Q: The site on antitermination protein Q from Xenorhabdus mixes hydrophobic helix surfaces with charged side chains. How can a minibinder cover the greasy parts without stranding a charge away from water?

The target sequence is: MDKPKLAWVLYCYAHSLDYRYQVEICEYLWGGFLAGQTNRRLSIKVSTRLKGLVWLAVQQRAKGCRSENFLSYTRSELASLTGVSLYNWKNNYAAHWIALVELCENMDREALQDIIRLRIKQKSDHDL

The starting binder is: MKTKLEQLQDAAAAYLGFRENGEPEIPEDSEIIKDWTLEQYLEEFKRLVKEVLEEEEAKALRQ

In silico complex, binder last:
């Protein structure tokens, strides 16, 4: 099983407090976010704020995995937590936040699918 | 009788299927109960994650 996917499952579903899983998850998601950027370099200020948003997106997804009644962060909450106006949020962050949320949803789905297909105990040497 | 890994795989499929499509994907030979709530499928999945994957990660950390 891929190391970031294992970290995701242990953090979200086994409630691990090991900070190395948190680092592994955030680095994986940030890398995926940057790979999805097609035509713009982000400013340092925007990039720094988006890195904080990666963690919020992970927390939102993890709370959903742990609680049936967790609601998503609102636009006002996200703008406040990010330290930007609602106007600035809409223009410079909202699309990126949606991308980060989708990355978390994909990571979670892929991690569960990897478990469904997992072959921990048996490697066949006779597939030749 | 299924192994713990097979039980984990069944629980993941049941939870994911119910969460995504409203219907758990449970094989006929599974020990998983078909009339659970989403929370019950989630709790069973969490239990099996702890039994199976935490043990595997602990082994990997000893290398």
């Amino acid at each position: 099983m891929d190391k970031p996917k294992l970290a995701w499952v242990l953090y979200c579903y086994a409630h691990s407090l090991d900070y190395r899983y948190q680092v592994e998850i955030c680095e994986y998601l940030w890398g995926g976010f940057l790979a999805g950027q097609t035509n713009r370099r982000l400013s340092i200020k925007v990039s720094t704020r988006l890195k904080g948003l990666v963690w919020l997106a992970v927390q939102q997804r993890a709370k959903g995995c742990r609680s049936e009644n967790f609601l998503s962060y609102t636009r006002s909450e996200l703008a406040s937590l990010t330290g930007v106006s609602l106007y600035n949020w809409k223009n410079n962050y909202a699309a990126h936040w949606i991308a980060l949320v989708e990355l978390c949803e994909n990571m979670d789905r892929e991690a569960l699918q990897d478990i469904i297909r997992l072959r921990i105990k048996q490697k066949s040497d006779h597939d030749l | 009788m299924k192994t713990k890994l097979e039980q984990l795989q069944d629980a993941a499929a049941a939870y994911l299927g119910f969460r995504e499509n409203g219907e758990p994907e449970i094989p006929e030979d599974s020990e998983i109960i078909k009339d659970w709530t989403l929370e019950q499928y989630l709790e069973e999945f969490k239990r099996l994650v702890k039994e199976v994957l935490e043990e595997e990660e602990a082994k990997a950390l000893r290398q």

A: Each mutant tests that balance against its parent, the best design so far. All structures and outcomes here are computed, not measured. Residues belong to the binder unless marked as the target's.

Q: Is predicted binding stronger or weaker for A12V/K50V/V52F/E56W?

A: Neither; about equal. In helix 1, V12 keeps alanine's contacts with target I115 and I116 and adds target L112. In helix 2, V50 meets target A14 as lysine does, F52 grazes target I120, and W56 finds no steady partner. Losses at Y15 and F45 may offset the gains.

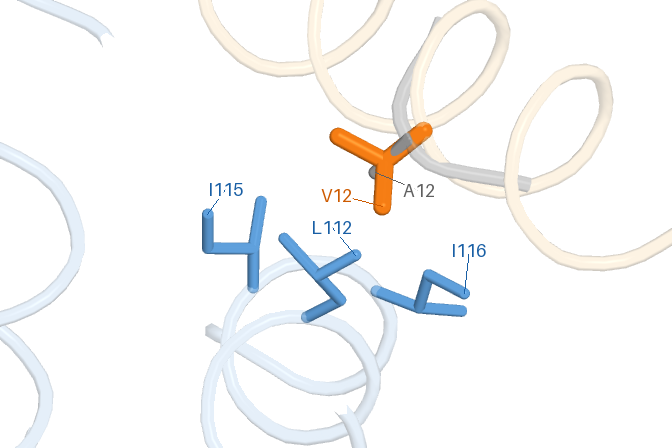
A12V beside target L112, I115 and I116, with the old side chain gray, the new one orange and target residues blue. Throughout, dashed lines are the polar contacts of just the one model drawn; the text goes by what most predictions agree on, which may be fewer bonds.

Q: Up, down or flat: modelled binding after A12W/E57F?

A: Down. F57 gives up glutamate's hydrogen bond to target Y21, although it reaches further, to target K3, A7, R20 and E24. W12 trades target I115 for L112, and nearby binder residues A13 and Y15 lose their packing. Tryptophan may crowd helix 1, but either substitution could be responsible.

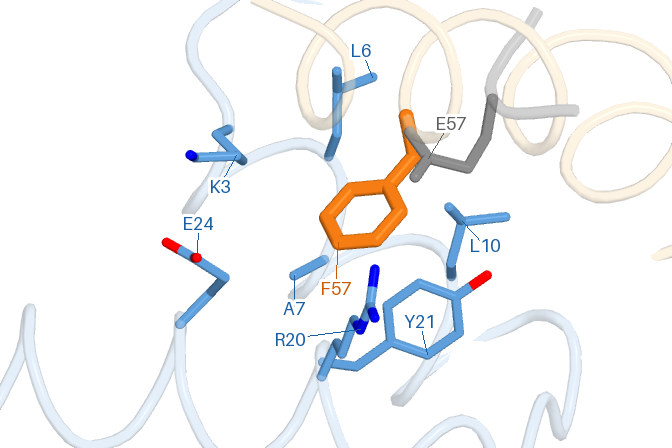
E57F among target K3, L6, A7, L10, R20, Y21 and E24.

Q: Does L53G/E54L show enhanced predicted affinity over the parent?

A: No, comparable. Glycine removes helix 2 contacts with target L6 and I115, while position 54 moves from target A14 to L6. One leucine may partly stand in for the other.

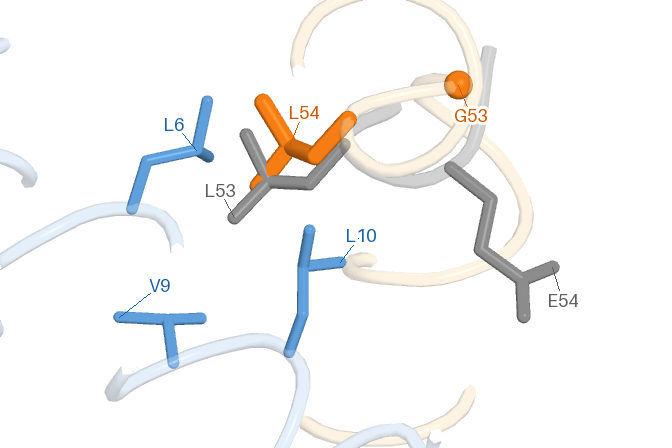
L53G/E54L near target L6, V9 and L10, with the old binder laid onto the new pose.

Q: With L16M swapped in, is the binder expected to hold on any differently?

A: Not really. In helix 1, leucine rests against target L112, and the longer, flexible methionine also reaches target R109, Q113 and I116. The added reach brings no evident benefit.

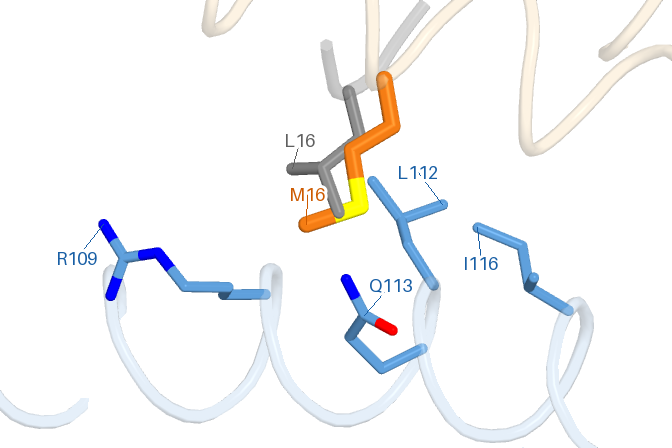
L16M with target R109, L112, Q113 and I116.

Q: Is computed binding better after R62L, or not?

A: Better, yes, and this becomes the parent. Neither residue contacts the target steadily from the tail after helix 2. V49 gains contact with target A14, but the contacts do not clearly explain the improvement.

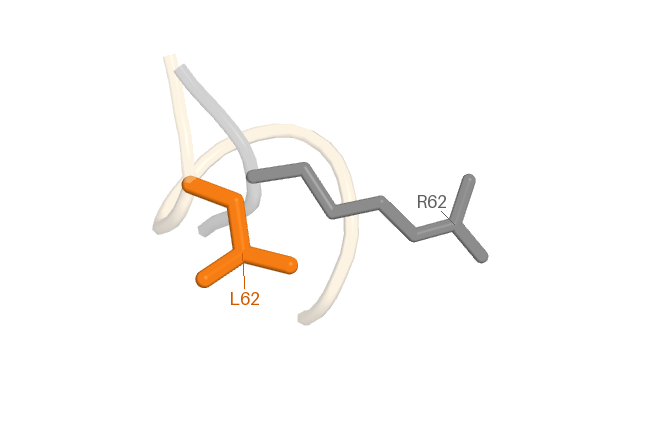
R62L, with no target residue close enough to draw.

Q: Is L5A/E54P predicted to strengthen binding?

A: No, probably neutral. Position 5 in helix 1 has no steady partner either way. E54 only brushes target L10 and A14, while proline settles against that leucine. Proline can disrupt helices, but no net cost shows here.

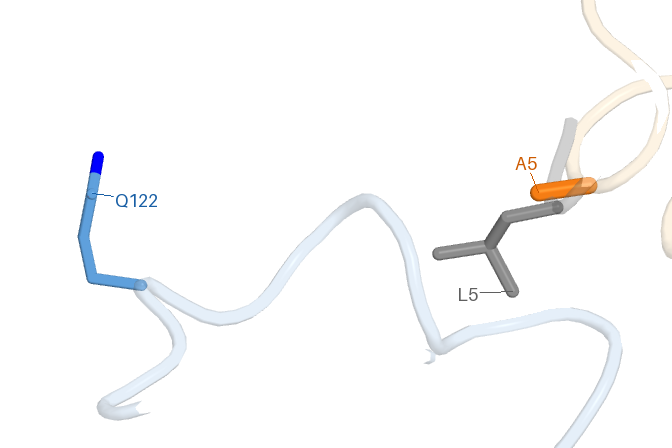
L5A near target Q122.

Q: Stronger or weaker: which describes the predicted binding of E57G?

A: Stronger, and it is carried forward. Glutamate's hydrogen bond and packing with target Y21 give way to backbone hydrogen bonds from both G57 and A58. Removing the side chain plausibly lets this stretch of helix 2 approach the tyrosine.

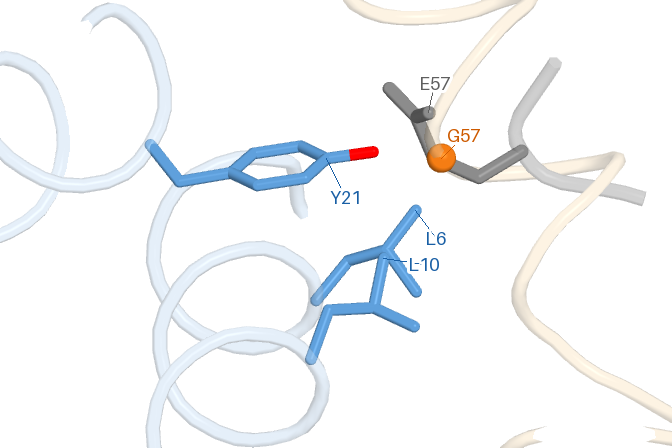
E57G with target L6, L10 and Y21.

Q: Does modelled binding go up, go down or stay flat after A60W?

A: It stays flat. Near the end of helix 2, alanine's backbone hydrogen bond to target K3 is replaced by tryptophan lying against target K3, A7, Y21 and E24. L61 gains a hydrogen bond and Q9 loses one, so the exchanges may cancel.

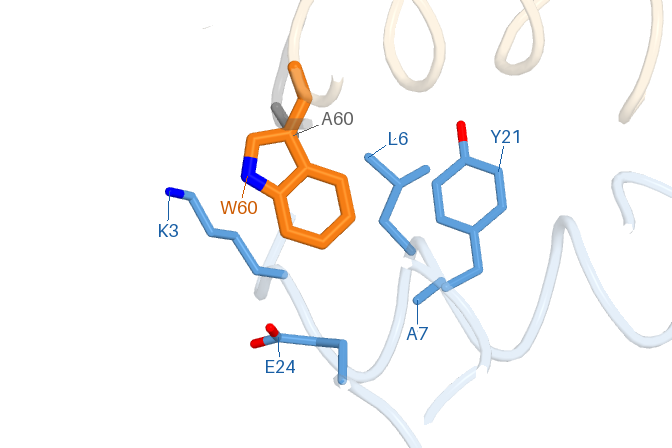
A60W among target K3, L6, A7, Y21 and E24.

Q: Does K46Q enhance computed affinity?

A: No, it is comparable. This helix 2 position loses hydrogen bonds to target H15 and the backbone of target R66, but stays against target Y13. L42 picks up contact with target R66, perhaps compensating.

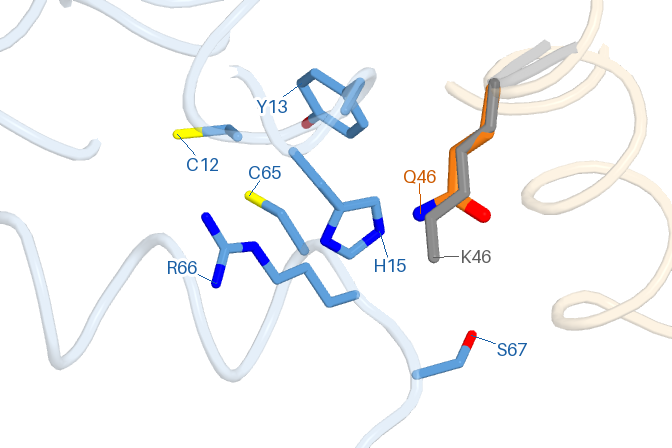
K46Q near target Y13, H15 and R66.

Q: If we swap in K50M/E56V, does the predicted hold change?

A: Yes, it improves, giving a new parent. M50 keeps lysine's contact with target A14, while V56 leaves target L6 and just skims target I120. The binder shifts: G57 loses its bond to target Y21, L53 meets target L10, and L61 engages target M1 and L6. The gain may come from this repositioning, and neither substitution can be credited alone.

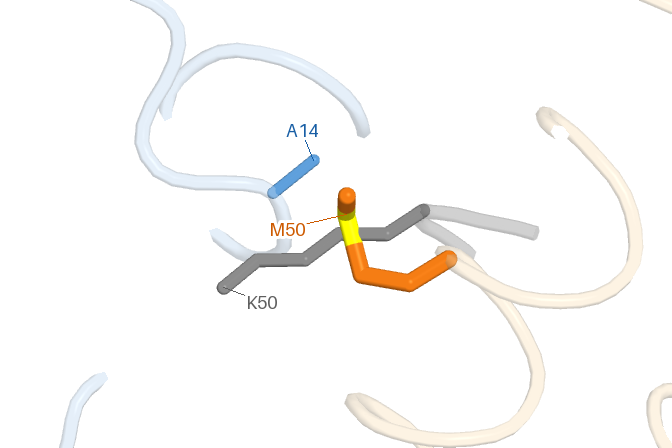
K50M beside target A14.

Q: Is binding expected to be better after L62R?

A: No, far worse. In this parent, L62 nestles against target K3 and L6, whereas arginine finds no steady partner. The pose moves, and L61 and Q63 lose their backbone hydrogen bonds to target M1. Together with R62L, this favors leucine here, perhaps because a positive charge suits the region around target K3 poorly.

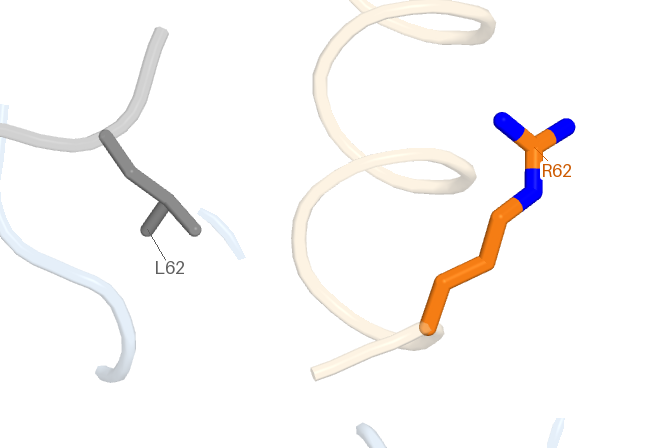
L62R, with the old binder laid onto the new pose and no target residue close enough to draw.

Q: Is A12R/A60W/L62Q/Q63I likely to strengthen binding?

A: No, it is predicted to weaken it greatly. R12 adds target I115 to alanine's contact with target I116, and W60 reaches target K3. As the binder shifts, however, Q62 gives up target K3 and L6, and I63 lets go of target M1. Losing L62 is a plausible cause, though it is not isolated.

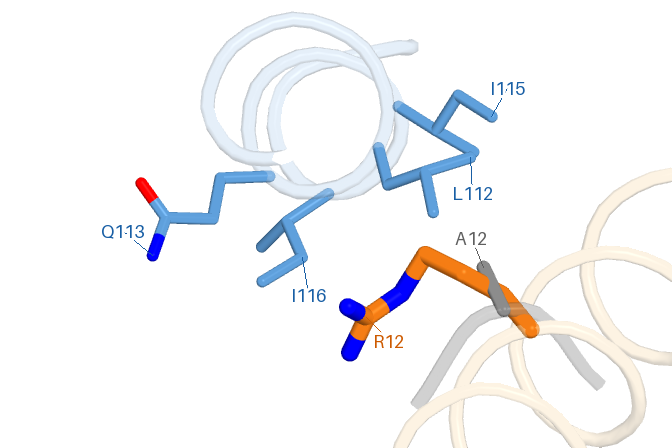
A12R with target L112, Q113, I115 and I116.

Q: Pick the word for the modelled binding of A12N/Y15I/R19Y/A60I: stronger or weaker?

A: Weaker, by a lot. No reliable pose emerges, so the new contacts are unknown. In the parent, A12 touches target I116, Y15 lies against target Y13 and L112, and R19 forms a salt bridge with target D108, while A60 makes little contact. Changing so much of helix 1 together may undo its fit.

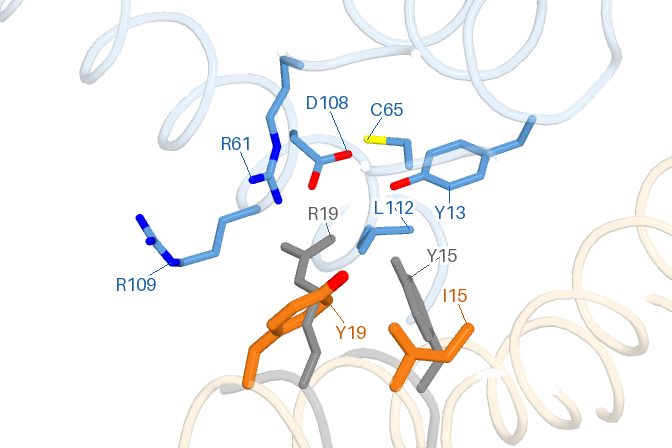
R19Y/Y15I near target Y13, R61, D108 and L112, with the mutant laid onto the earlier design's pose.

Q: Up, down or flat for predicted binding after Y15Q/R19W/K46R/L53R?

A: Far down. Q15 loses most of tyrosine's packing. W19 touches target R61, R66, E105 and R109 but cannot form the salt bridge to target D108. R46 drops the hydrogen bond to target H15, and R53 exchanges hydrophobic contact with target L10 for a hydrogen bond to target S16. Both mutants that replace Y15 and R19 fare badly, which implicates the pair without separating them.

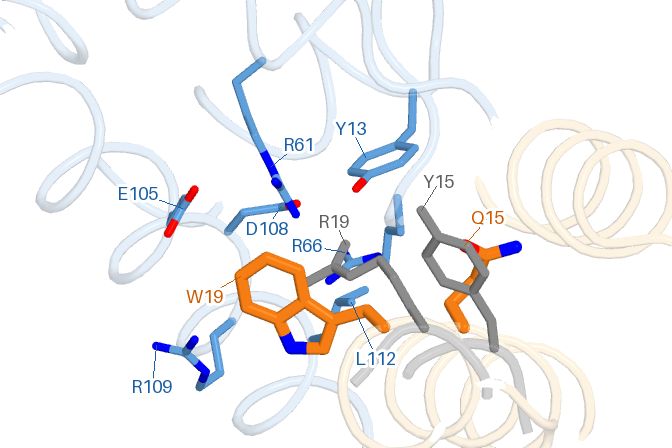
R19W/Y15Q among target Y13, R61, R66, E105, D108, R109 and L112.

Q: Does Q9V/I33P/M50K/L61I show enhanced computed affinity?

A: Yes, enhanced, and all four are kept. V9 forgoes glutamine's hydrogen bonds to the target backbone, retains contact with target I115 and I116, and adds target R119, which now forms a salt bridge with binder D10. In a shifted pose, I61 keeps target L6 and trades target M1, L118 and I120 for target K3, A7, R20 and Y21. P33 sits in a loop with no steady contact, and the restored K50 still meets target A14. Positions 9 and 61 seem the likeliest contributors, but neither is tested alone.

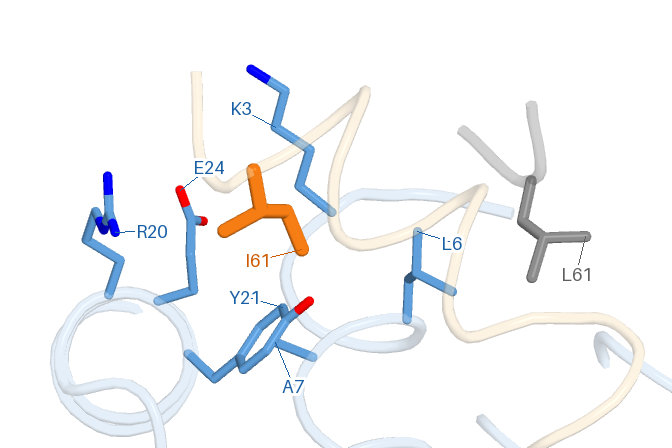
L61I near target K3, L6, A7, R20 and Y21, with the old binder laid onto the new pose.

Q: Does swapping in L16A/K50R alter the modelled grip?

A: Not really; same as before. A16 keeps target L112 but loses target I116, and R50 stays on target A14. E20's salt bridge with target R109 becomes simple contact, while R19 gains a hydrogen bond to target Y13. As with methionine, position 16 seems tolerant of a size change.

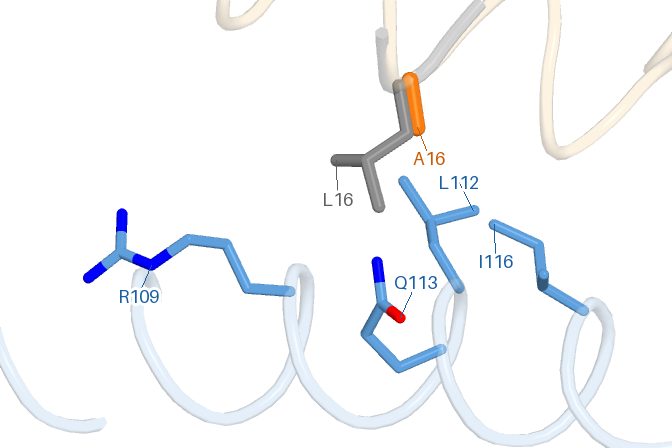
L16A with target R109, L112, Q113 and I116.

Q: Is predicted binding better after V56D, or not?

A: Not better; unchanged. Both residues only graze target L6, so the new charge can probably remain in water at the edge of the interface.

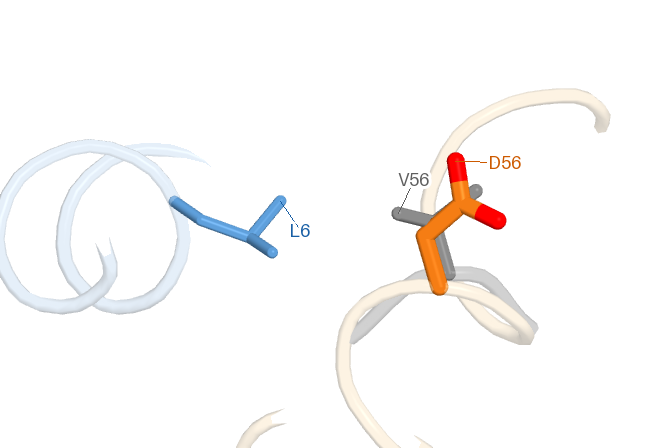
V56D beside target L6.

Q: Is E39A expected to strengthen binding?

A: No, probably neutral. E39 in helix 2 lies near the similarly negative target E68, and alanine has no steady contact. Any repulsion removed appears to matter little.

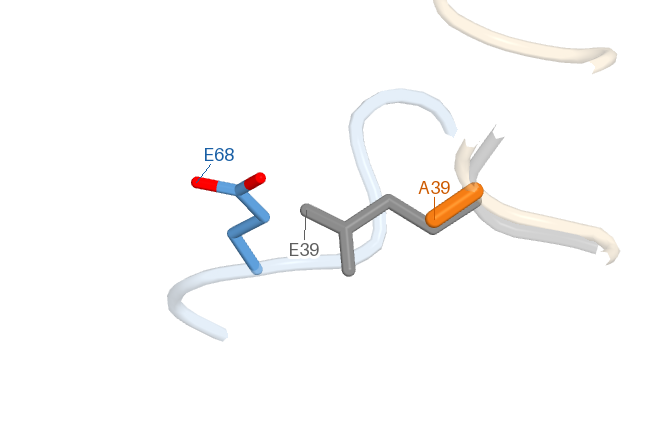
E39A near target E68.

Q: For L5H/A12Y, is computed binding stronger or weaker?

A: Much weaker, and the mutant cannot be placed on the target with confidence. In the parent, L5 leans on target Q122 and A12 fits against target I115 and I116. Tyrosine may be too bulky there, as tryptophan may be, but the histidine could also contribute.

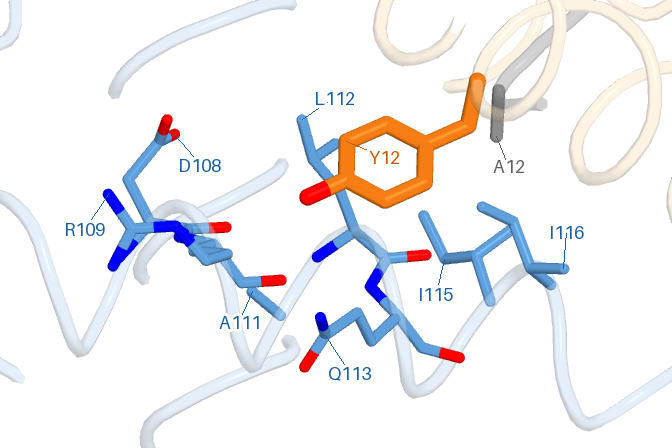
A12Y near target L112, Q113, I115 and I116, with the mutant laid onto the earlier design's pose.

Q: Which design ranks best overall?

A: The one carrying Q9V/I33P/E56V/E57G/L61I/R62L. It is predicted to bind far better than the start, with a confidently modelled interface.

Its sequence is: MKTKLEQLVDAAAAYLGFRENGEPEIPEDSEIPKDWTLEQYLEEFKRLVKEVLEEVGAKAILQ

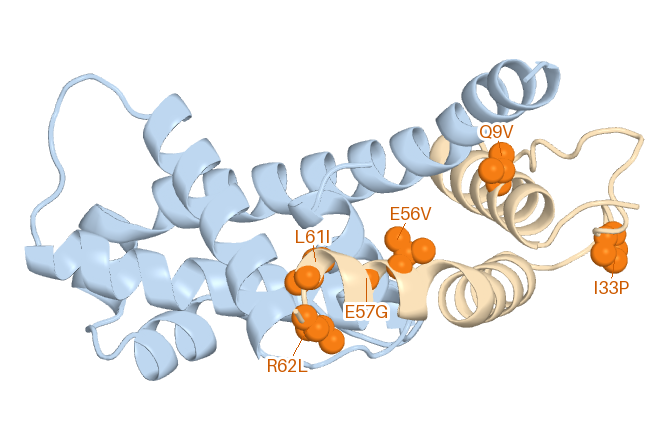
The whole final complex, with the target pale blue, the binder pale orange and side chains that differ from the start as orange spheres.

Q: What does this target want from a binder?

A: The predictions favor a compact hydrophobic face on helix 1, with L8, V9, A12, A13 and L16 covering target L112, I115 and I116. Beside it sit an aromatic Y15 and complementary charges: D10, R19 and E20 pair with target R119, D108 and R109, respectively. On helix 2, hydrophobic L42, F45 and V49 gather around target Y13.

The clearest single-substitution evidence favors glycine at 57 and leucine at 62, in a stretch where I61, L62 and the binder backbone engage target K3, R20 and Y21. Positions 16, 39, 50 and 56 tolerate some variety.

The predictions disfavor arginine at 62 and, less certainly because the substitutions come in groups, bulky or polar residues at 12 and replacing Y15 and R19 together. Larger side chains that merely touch more of the target bring no dependable predicted gain.